The target is a nucleotidyltransferase domain-containing protein from Thermus.

Target sequence: MATSLEQEKEAVLTALAPYLQGRGVKLILYGSHARGEAGRGSDLDLALLSPTPLGELLPLLRDVLEEAPVLHRVDLVDLGEVDPAFRERVLREGIVWAEF

Starting binder sequence: SPESAGLSREELLAIIRERMREAYAQYGGEASERYIEAMMRHLESMPDEEVAAFFDNFEEFLRERAQ

Every structure and every verdict on binding below was computed, not measured in a laboratory.

The first step combined three edits on the binder's third helix: E60G, F61K and R65K. In the starting design, the first baseline, E60 lay against target Q21, F61 was buried among target L13, T14, A17 and F100, and R65 formed a salt bridge with target E10. What this trio did to binding, relative to the baseline, was reduce it severely, according to the prediction. The model gave no trustworthy placement for the new side chains, so the baseline stayed. One likely factor is that K61 brought a charge to a mostly greasy pocket, though the three edits can't be separated.

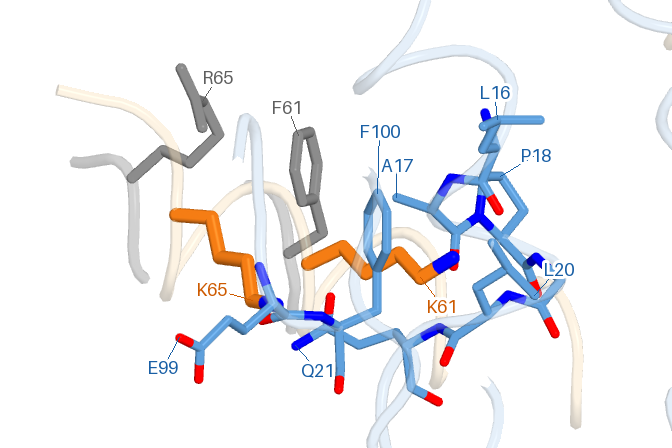
Close-up of F61K and R65K laid onto the earlier design's pose, near target A17 and F100, with the old side chains gray, the new ones orange and the target's residues blue. Throughout, dashed lines are the polar contacts of just the one model drawn; a bond that most other predictions lack is treated as absent in the text.

The next step tried Y24V, Y27E and R65Y together. Y24, on the binder's first helix, rested on target A11, T14 and P69, and its side chain hydrogen-bonded to the backbone of A11 and A15. Y27, in the loop that follows, covered target Q7, E10, A11 and P69 and hydrogen-bonded to the backbone of Q7 and A11. R65 held its salt bridge to target E10. Against the baseline, the combination was predicted to lower affinity for the target by a wide margin, and it was dropped. The new contacts could not be modelled reliably. The trio gave up two aromatic rings and a salt bridge, and E27 would have put a negative charge near target E10, which may have contributed.

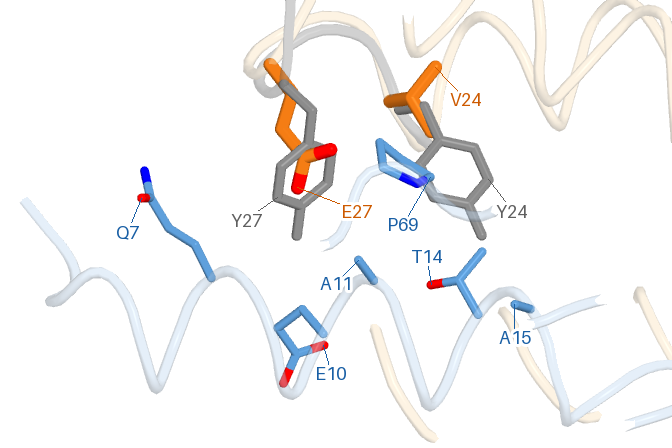
Close-up of Y24V and Y27E laid onto the earlier design's pose, near target E10, A11, T14 and P69.

Let's talk about Y35K, a single edit on the binder's second helix. Y35 sat against target V64, E67, A68 and P69. The edit was predicted to hurt binding badly, and the baseline held. K35 had no dependable position in the model. Lysine could in principle have paired with E67, but it has no ring to cover V64, A68 and P69, and that loss probably mattered more.

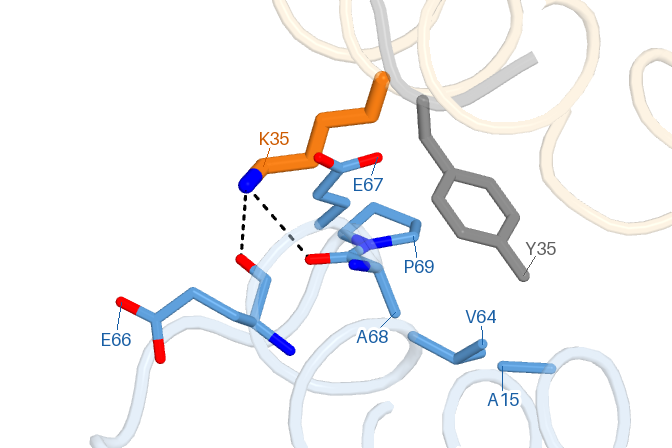
Close-up of Y35K near target V64, E67, A68 and P69.

F54V was also tested alone. F54, on the third helix, packed against target P18 and Y19. My guess, following the prediction, is that F54V weakens binding greatly; it was not kept. V54 still reached P18 but lost Y19. Elsewhere, binder R34 gained a salt bridge with target E67, while Y27 and F61 each lost some contact. Valine is smaller and has no aromatic ring, so it probably filled this spot poorly.

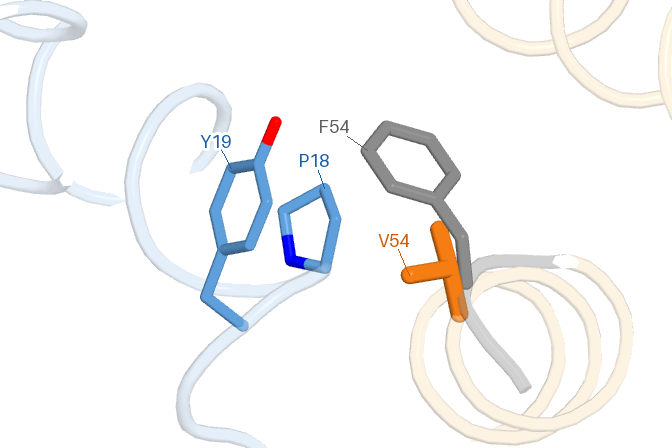
Close-up of F54V near target P18 and Y19.

Then came E64T, further along the third helix, where E64 hydrogen-bonded to target Q21. What E64T did to predicted binding, relative to the baseline, was essentially nothing, so the baseline was left unchanged. T64 made no lasting contact with the target. The lost hydrogen bond was probably worth little here.

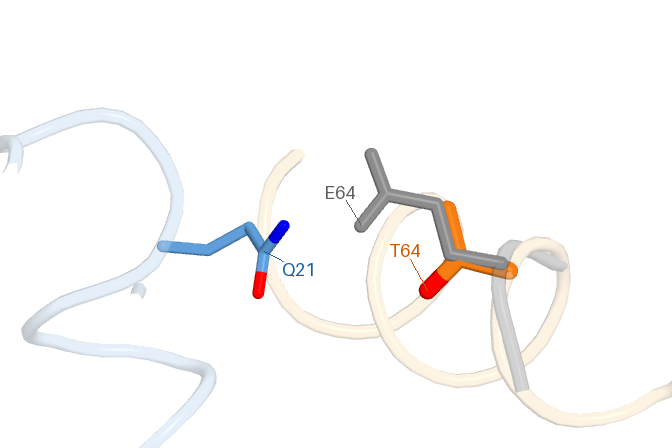
Close-up of E64T near target Q21.

The following step joined Y35S, F61L and R65S. At stake were Y35's packing on target V64, E67, A68 and P69, F61's place among L13, T14, A17 and F100, and R65's salt bridge with E10. With the baseline as reference, the three edits together were predicted to lower affinity sharply, and they were set aside. No reliable arrangement emerged for the new side chains. Two aromatic rings and a charge had gone at once, which is a plausible cause, but the blame can't be divided.

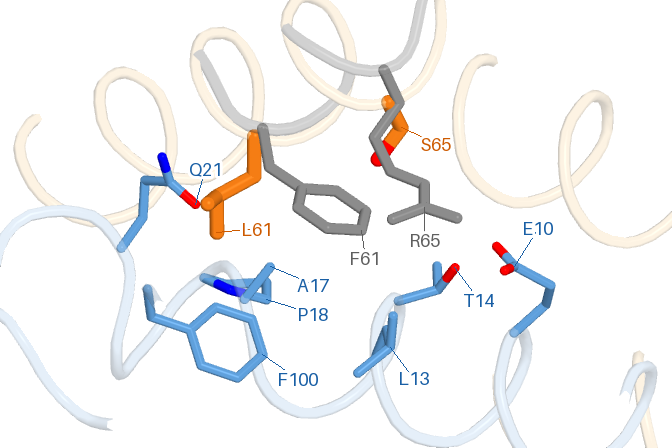
Close-up of F61L and R65S laid onto the earlier design's pose, near target E10, L13, T14 and A17.

Let's talk about Y24T, F54H and E60Q. Y24 contributed packing on target A11, T14 and P69 plus its hydrogen bonds to the backbone of A11 and A15; F54 covered P18 and Y19; E60 lay on Q21. The set was predicted to hurt binding heavily, and the baseline survived. The model was unsure where the replacements would sit. Threonine is much smaller than tyrosine, so poorer coverage near P69 may be part of the story.

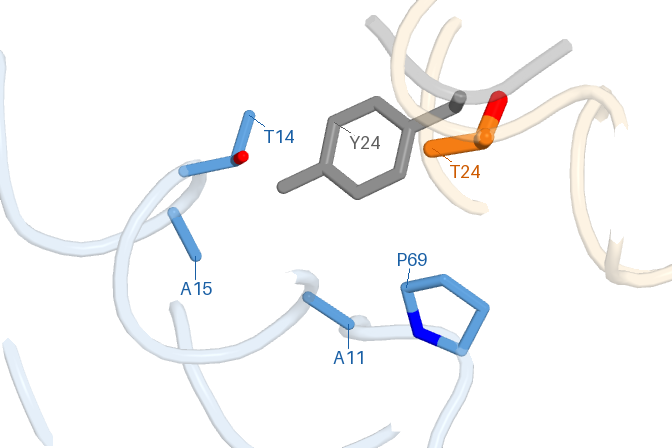
Close-up of Y24T near target A11, T14, A15 and P69.

Another combination was Y35G, H42L and F61M. Y35 and F61 held the greasy contacts already described, while H42, on the second helix, only grazed target Y19 and L60. My guess, in line with the prediction, is that this trio weakens binding by a large amount; it went no further. None of the three new residues had a well-defined pose. Glycine has no side chain to replace Y35's packing, a likely contributor.

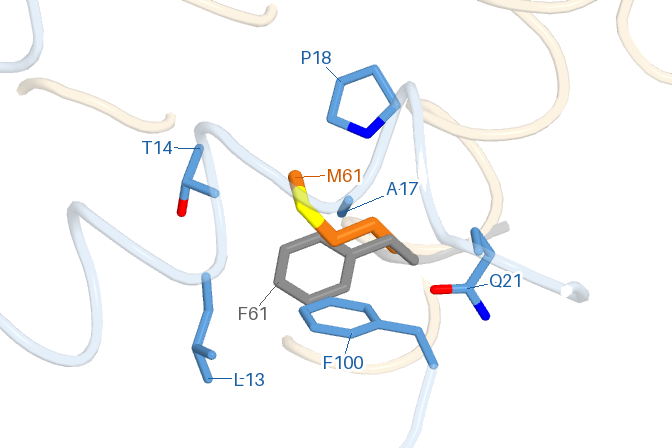
Close-up of F61M laid onto the earlier design's pose, near target L13, T14, A17 and F100.

F54Y returned to the position facing target P18 and Y19, this time keeping an aromatic ring. What F54Y did to predicted binding, relative to the baseline, was next to nothing, and the baseline kept F54. Y54 packed on the same two target residues. Nearby, the side chain of binder Y27 exchanged its hydrogen bond to the backbone of A11 for one to the backbone of E8. The retained ring probably explains the tolerance.

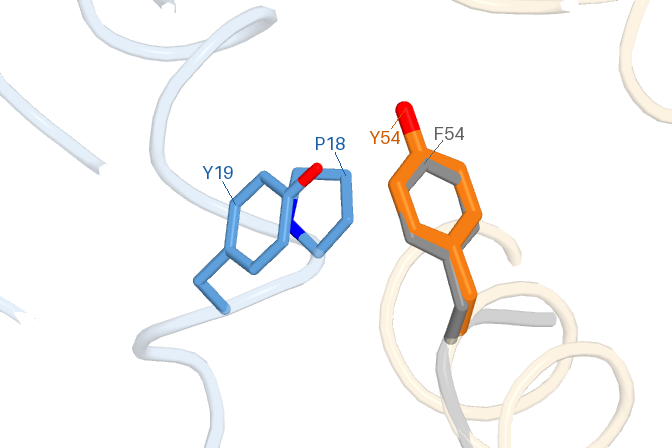
Close-up of F54Y near target P18 and Y19.

F58N changed one residue on the third helix, where F58 packed on target T14 and P18. Measured against the baseline, F58N was predicted to lower affinity for the target by a large margin, so F58 stayed. N58 had no clear resting place in the model. Asparagine is polar and smaller, a poor substitute for a ring beside proline.

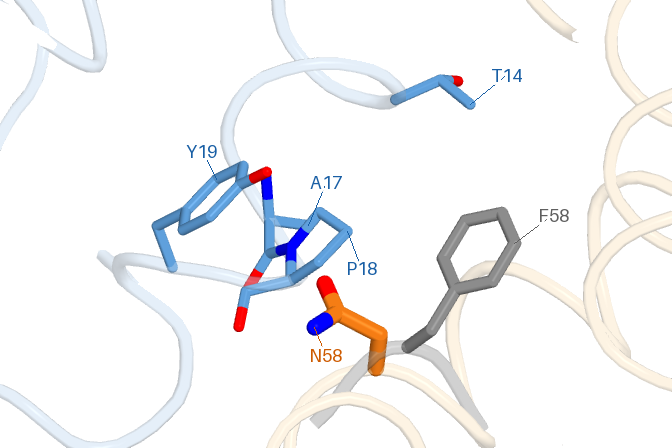
Close-up of F58N laid onto the earlier design's pose, near target T14 and P18.

Let's talk about A23K, A31G and Y35E. A23 brushed target T14, A31 brushed P69, and Y35 packed on V64, E67, A68 and P69. Together the edits were predicted to hurt binding strongly, and they were discarded. The altered contacts stayed unresolved. E35 would have set a negative charge close to target E67, a likely source of repulsion, although the other two edits may have added to the harm.

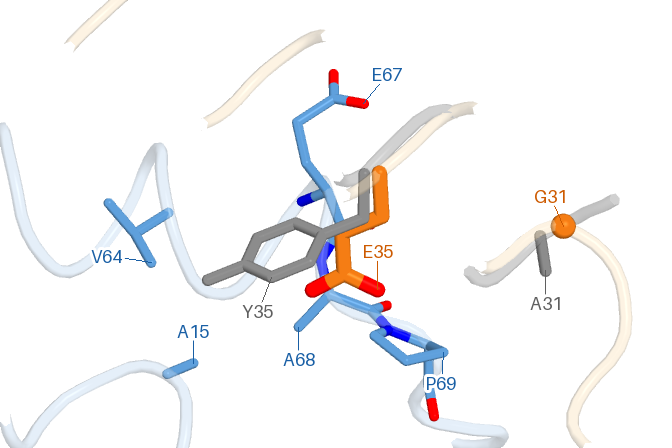
Close-up of A31G and Y35E laid onto the earlier design's pose, near target E67, A68 and P69.

Next were Y27I, S32A and F61A. Y27 packed on target Q7, E10, A11 and P69 and hydrogen-bonded to the backbone of Q7 and A11; S32 grazed P69; F61 filled the space among L13, T14, A17 and F100. My guess, as the prediction has it, is that the set weakens binding substantially; the baseline was retained. I27 kept only P69, A32 still skimmed P69, and A61 touched A17 and Q21 lightly. Binder R65 gained a hydrogen bond to target T14. The loss of bulk at two contact sites is the likeliest reason.

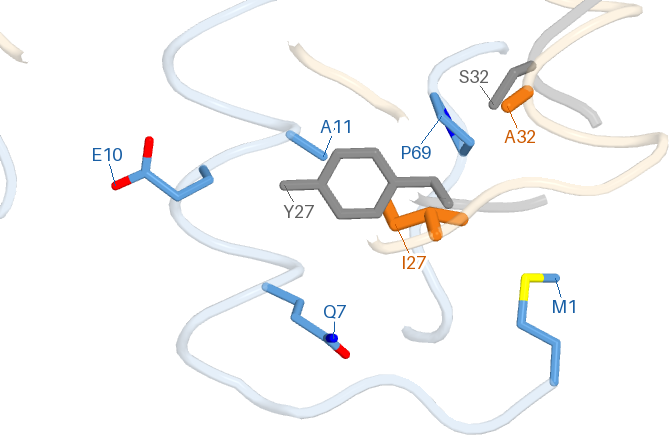
Close-up of Y27I and S32A near target Q7, E10, A11 and P69.

Y35F removed only the hydroxyl group from the residue resting on target V64, E67, A68 and P69. What Y35F did to predicted binding, relative to the baseline, was improve it clearly. The edit was carried forward, and the design with F35 became the new baseline. F35 kept all four contacts and added A15. A plain ring probably suits this largely nonpolar patch better than one with a polar group.

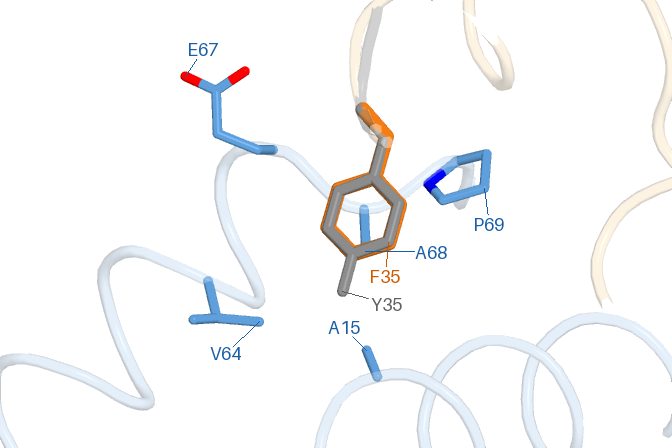
Close-up of Y35F near target A15, V64, E67, A68 and P69.

From there, E3P, I15R and Y24W were combined. E3 and I15 had no steady contact with the target, whereas Y24 packed on A11, T14 and P69 and hydrogen-bonded to the backbone of A11 and A15. With F35 in the baseline, the trio was predicted to raise affinity for the target by a clear step. All three edits were kept, making another new baseline. W24 gave up the hydrogen bonds but packed on A11, T14, A15 and P69; Y27, F35 and F61 each lost one contact. Tryptophan's larger aromatic surface may have helped, but P3 and R15, still away from the target, could have had a share.

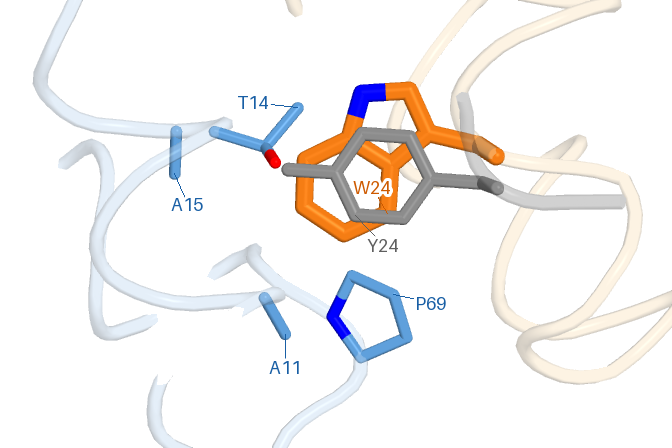
Close-up of Y24W near target A11, T14, A15 and P69.

Let's talk about Y27V, F35V and F61G. In this baseline, Y27 packed on target A11 and P69, F35 on V64, E67, A68 and P69, and F61 on L13, T14 and A17. The combination was predicted to hurt binding profoundly, and it was rejected. The model could not fix the new side chains in place. Three aromatic rings vanished together, the probable cause, with no way to rank them.

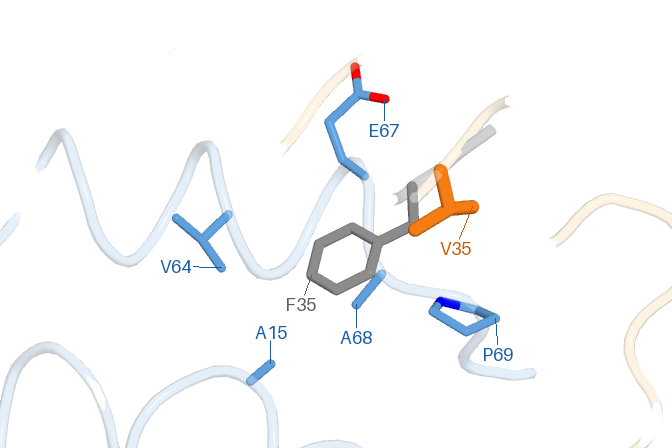
Close-up of F35V laid onto the earlier design's pose, near target V64, E67, A68 and P69.

The next trio was F54A, F58M and F61Y, all on the third helix. F54 covered target P18 and Y19, F58 covered T14 and P18, and F61 sat on L13, T14 and A17. My guess, again from the prediction, is that these edits weaken binding by a wide margin; the baseline stood. A54 and M58 merely skimmed P18, while Y61 packed on L13, A17, Q21 and F100. Since Y61 stayed well engaged, the lost contact at 54 and 58 is the likelier problem.

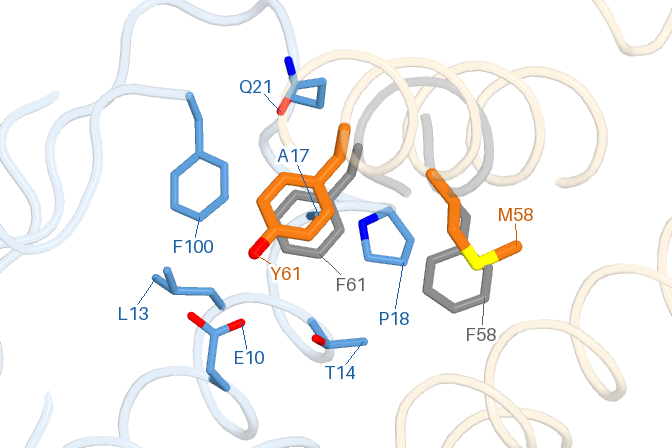
Close-up of F58M and F61Y near target L13, A17, P18, Q21 and F100.

S32D, F54M and F61L followed. S32 just met target P69, F54 packed on P18 and Y19, and F61 on L13, T14 and A17. What they did to predicted binding, relative to the baseline, was reduce it drastically, so none was adopted. Their contacts could not be assigned with confidence. Methionine and leucine are greasy but not aromatic, which may be why they fell short.

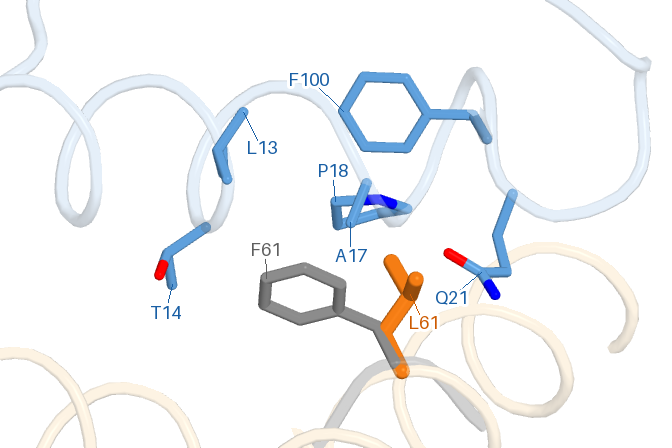
Close-up of F61L laid onto the earlier design's pose, near target L13, T14 and A17.

F35L tested position 35 alone, where F35 packed on target V64, E67, A68 and P69. Compared with the baseline, F35L was predicted to lower affinity for the target considerably, and F35 remained. L35 held V64, E67 and A68 but lost P69, while binder A38 gained E67 and M39 gained A15. Leucine is greasy too, so the missing ring is the likely difference.

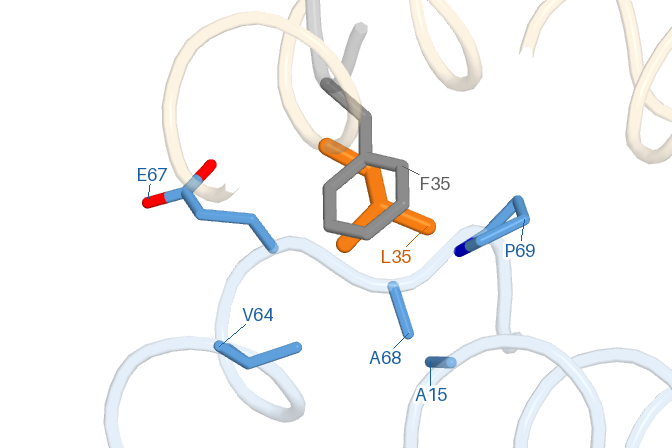
Close-up of F35L near target V64, E67, A68 and P69.

Let's talk about F54E, E60A and R65I. F54 packed on target P18 and Y19, E60 on Q21, and R65 held its salt bridge with E10. The three were predicted to hurt binding very badly, and the baseline was unchanged. The new side chains had no convincing pose. E54 swapped a greasy ring for a charge, a likely part of the damage.

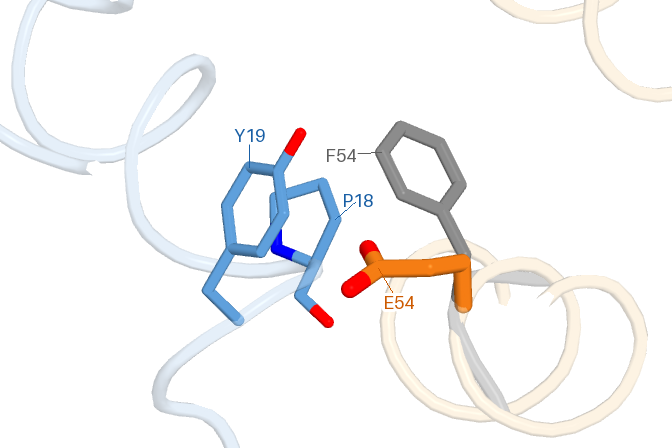
Close-up of F54E laid onto the earlier design's pose, near target P18 and Y19.

The best design overall was therefore the one carrying E3P, I15R, Y24W and Y35F, predicted to bind far better than the start.

Final binder sequence: SPPSAGLSREELLARIRERMREAWAQYGGEASERFIEAMMRHLESMPDEEVAAFFDNFEEFLRERAQ

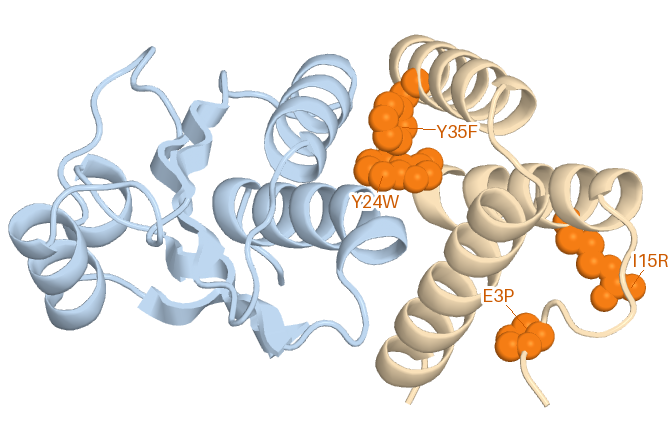
The whole final complex, with the target pale blue, the binder pale orange and the side chains that differ from the start shown as orange spheres.

What this target seems to want is a row of aromatic side chains against its mostly nonpolar surface. At position 35, beside target V64, A68 and P69, the predictions favor phenylalanine: tyrosine was weaker, and leucine or lysine alone was much worse. At 54, facing P18 and Y19, phenylalanine and tyrosine did equally well, while valine alone failed badly. At 58, near T14 and P18, phenylalanine is favored over asparagine.

Other lessons are less certain. Tryptophan at 24 looks promising near A11, T14, A15 and P69, but it arrived with two other edits. Y27 and F61 look worth keeping, as does R65 for its salt bridge with target E10, yet their replacements were only ever tested in groups. The same holds for E60 beside Q21. Position 64 seems freer, since losing its hydrogen bond to Q21 cost almost nothing.

The predictions therefore favor keeping the rings at 35, 54 and 58, and avoiding small, polar or charged replacements there. Greasiness alone did not rescue position 35 or 54, where leucine and valine, each tested singly, fell well short of an aromatic ring.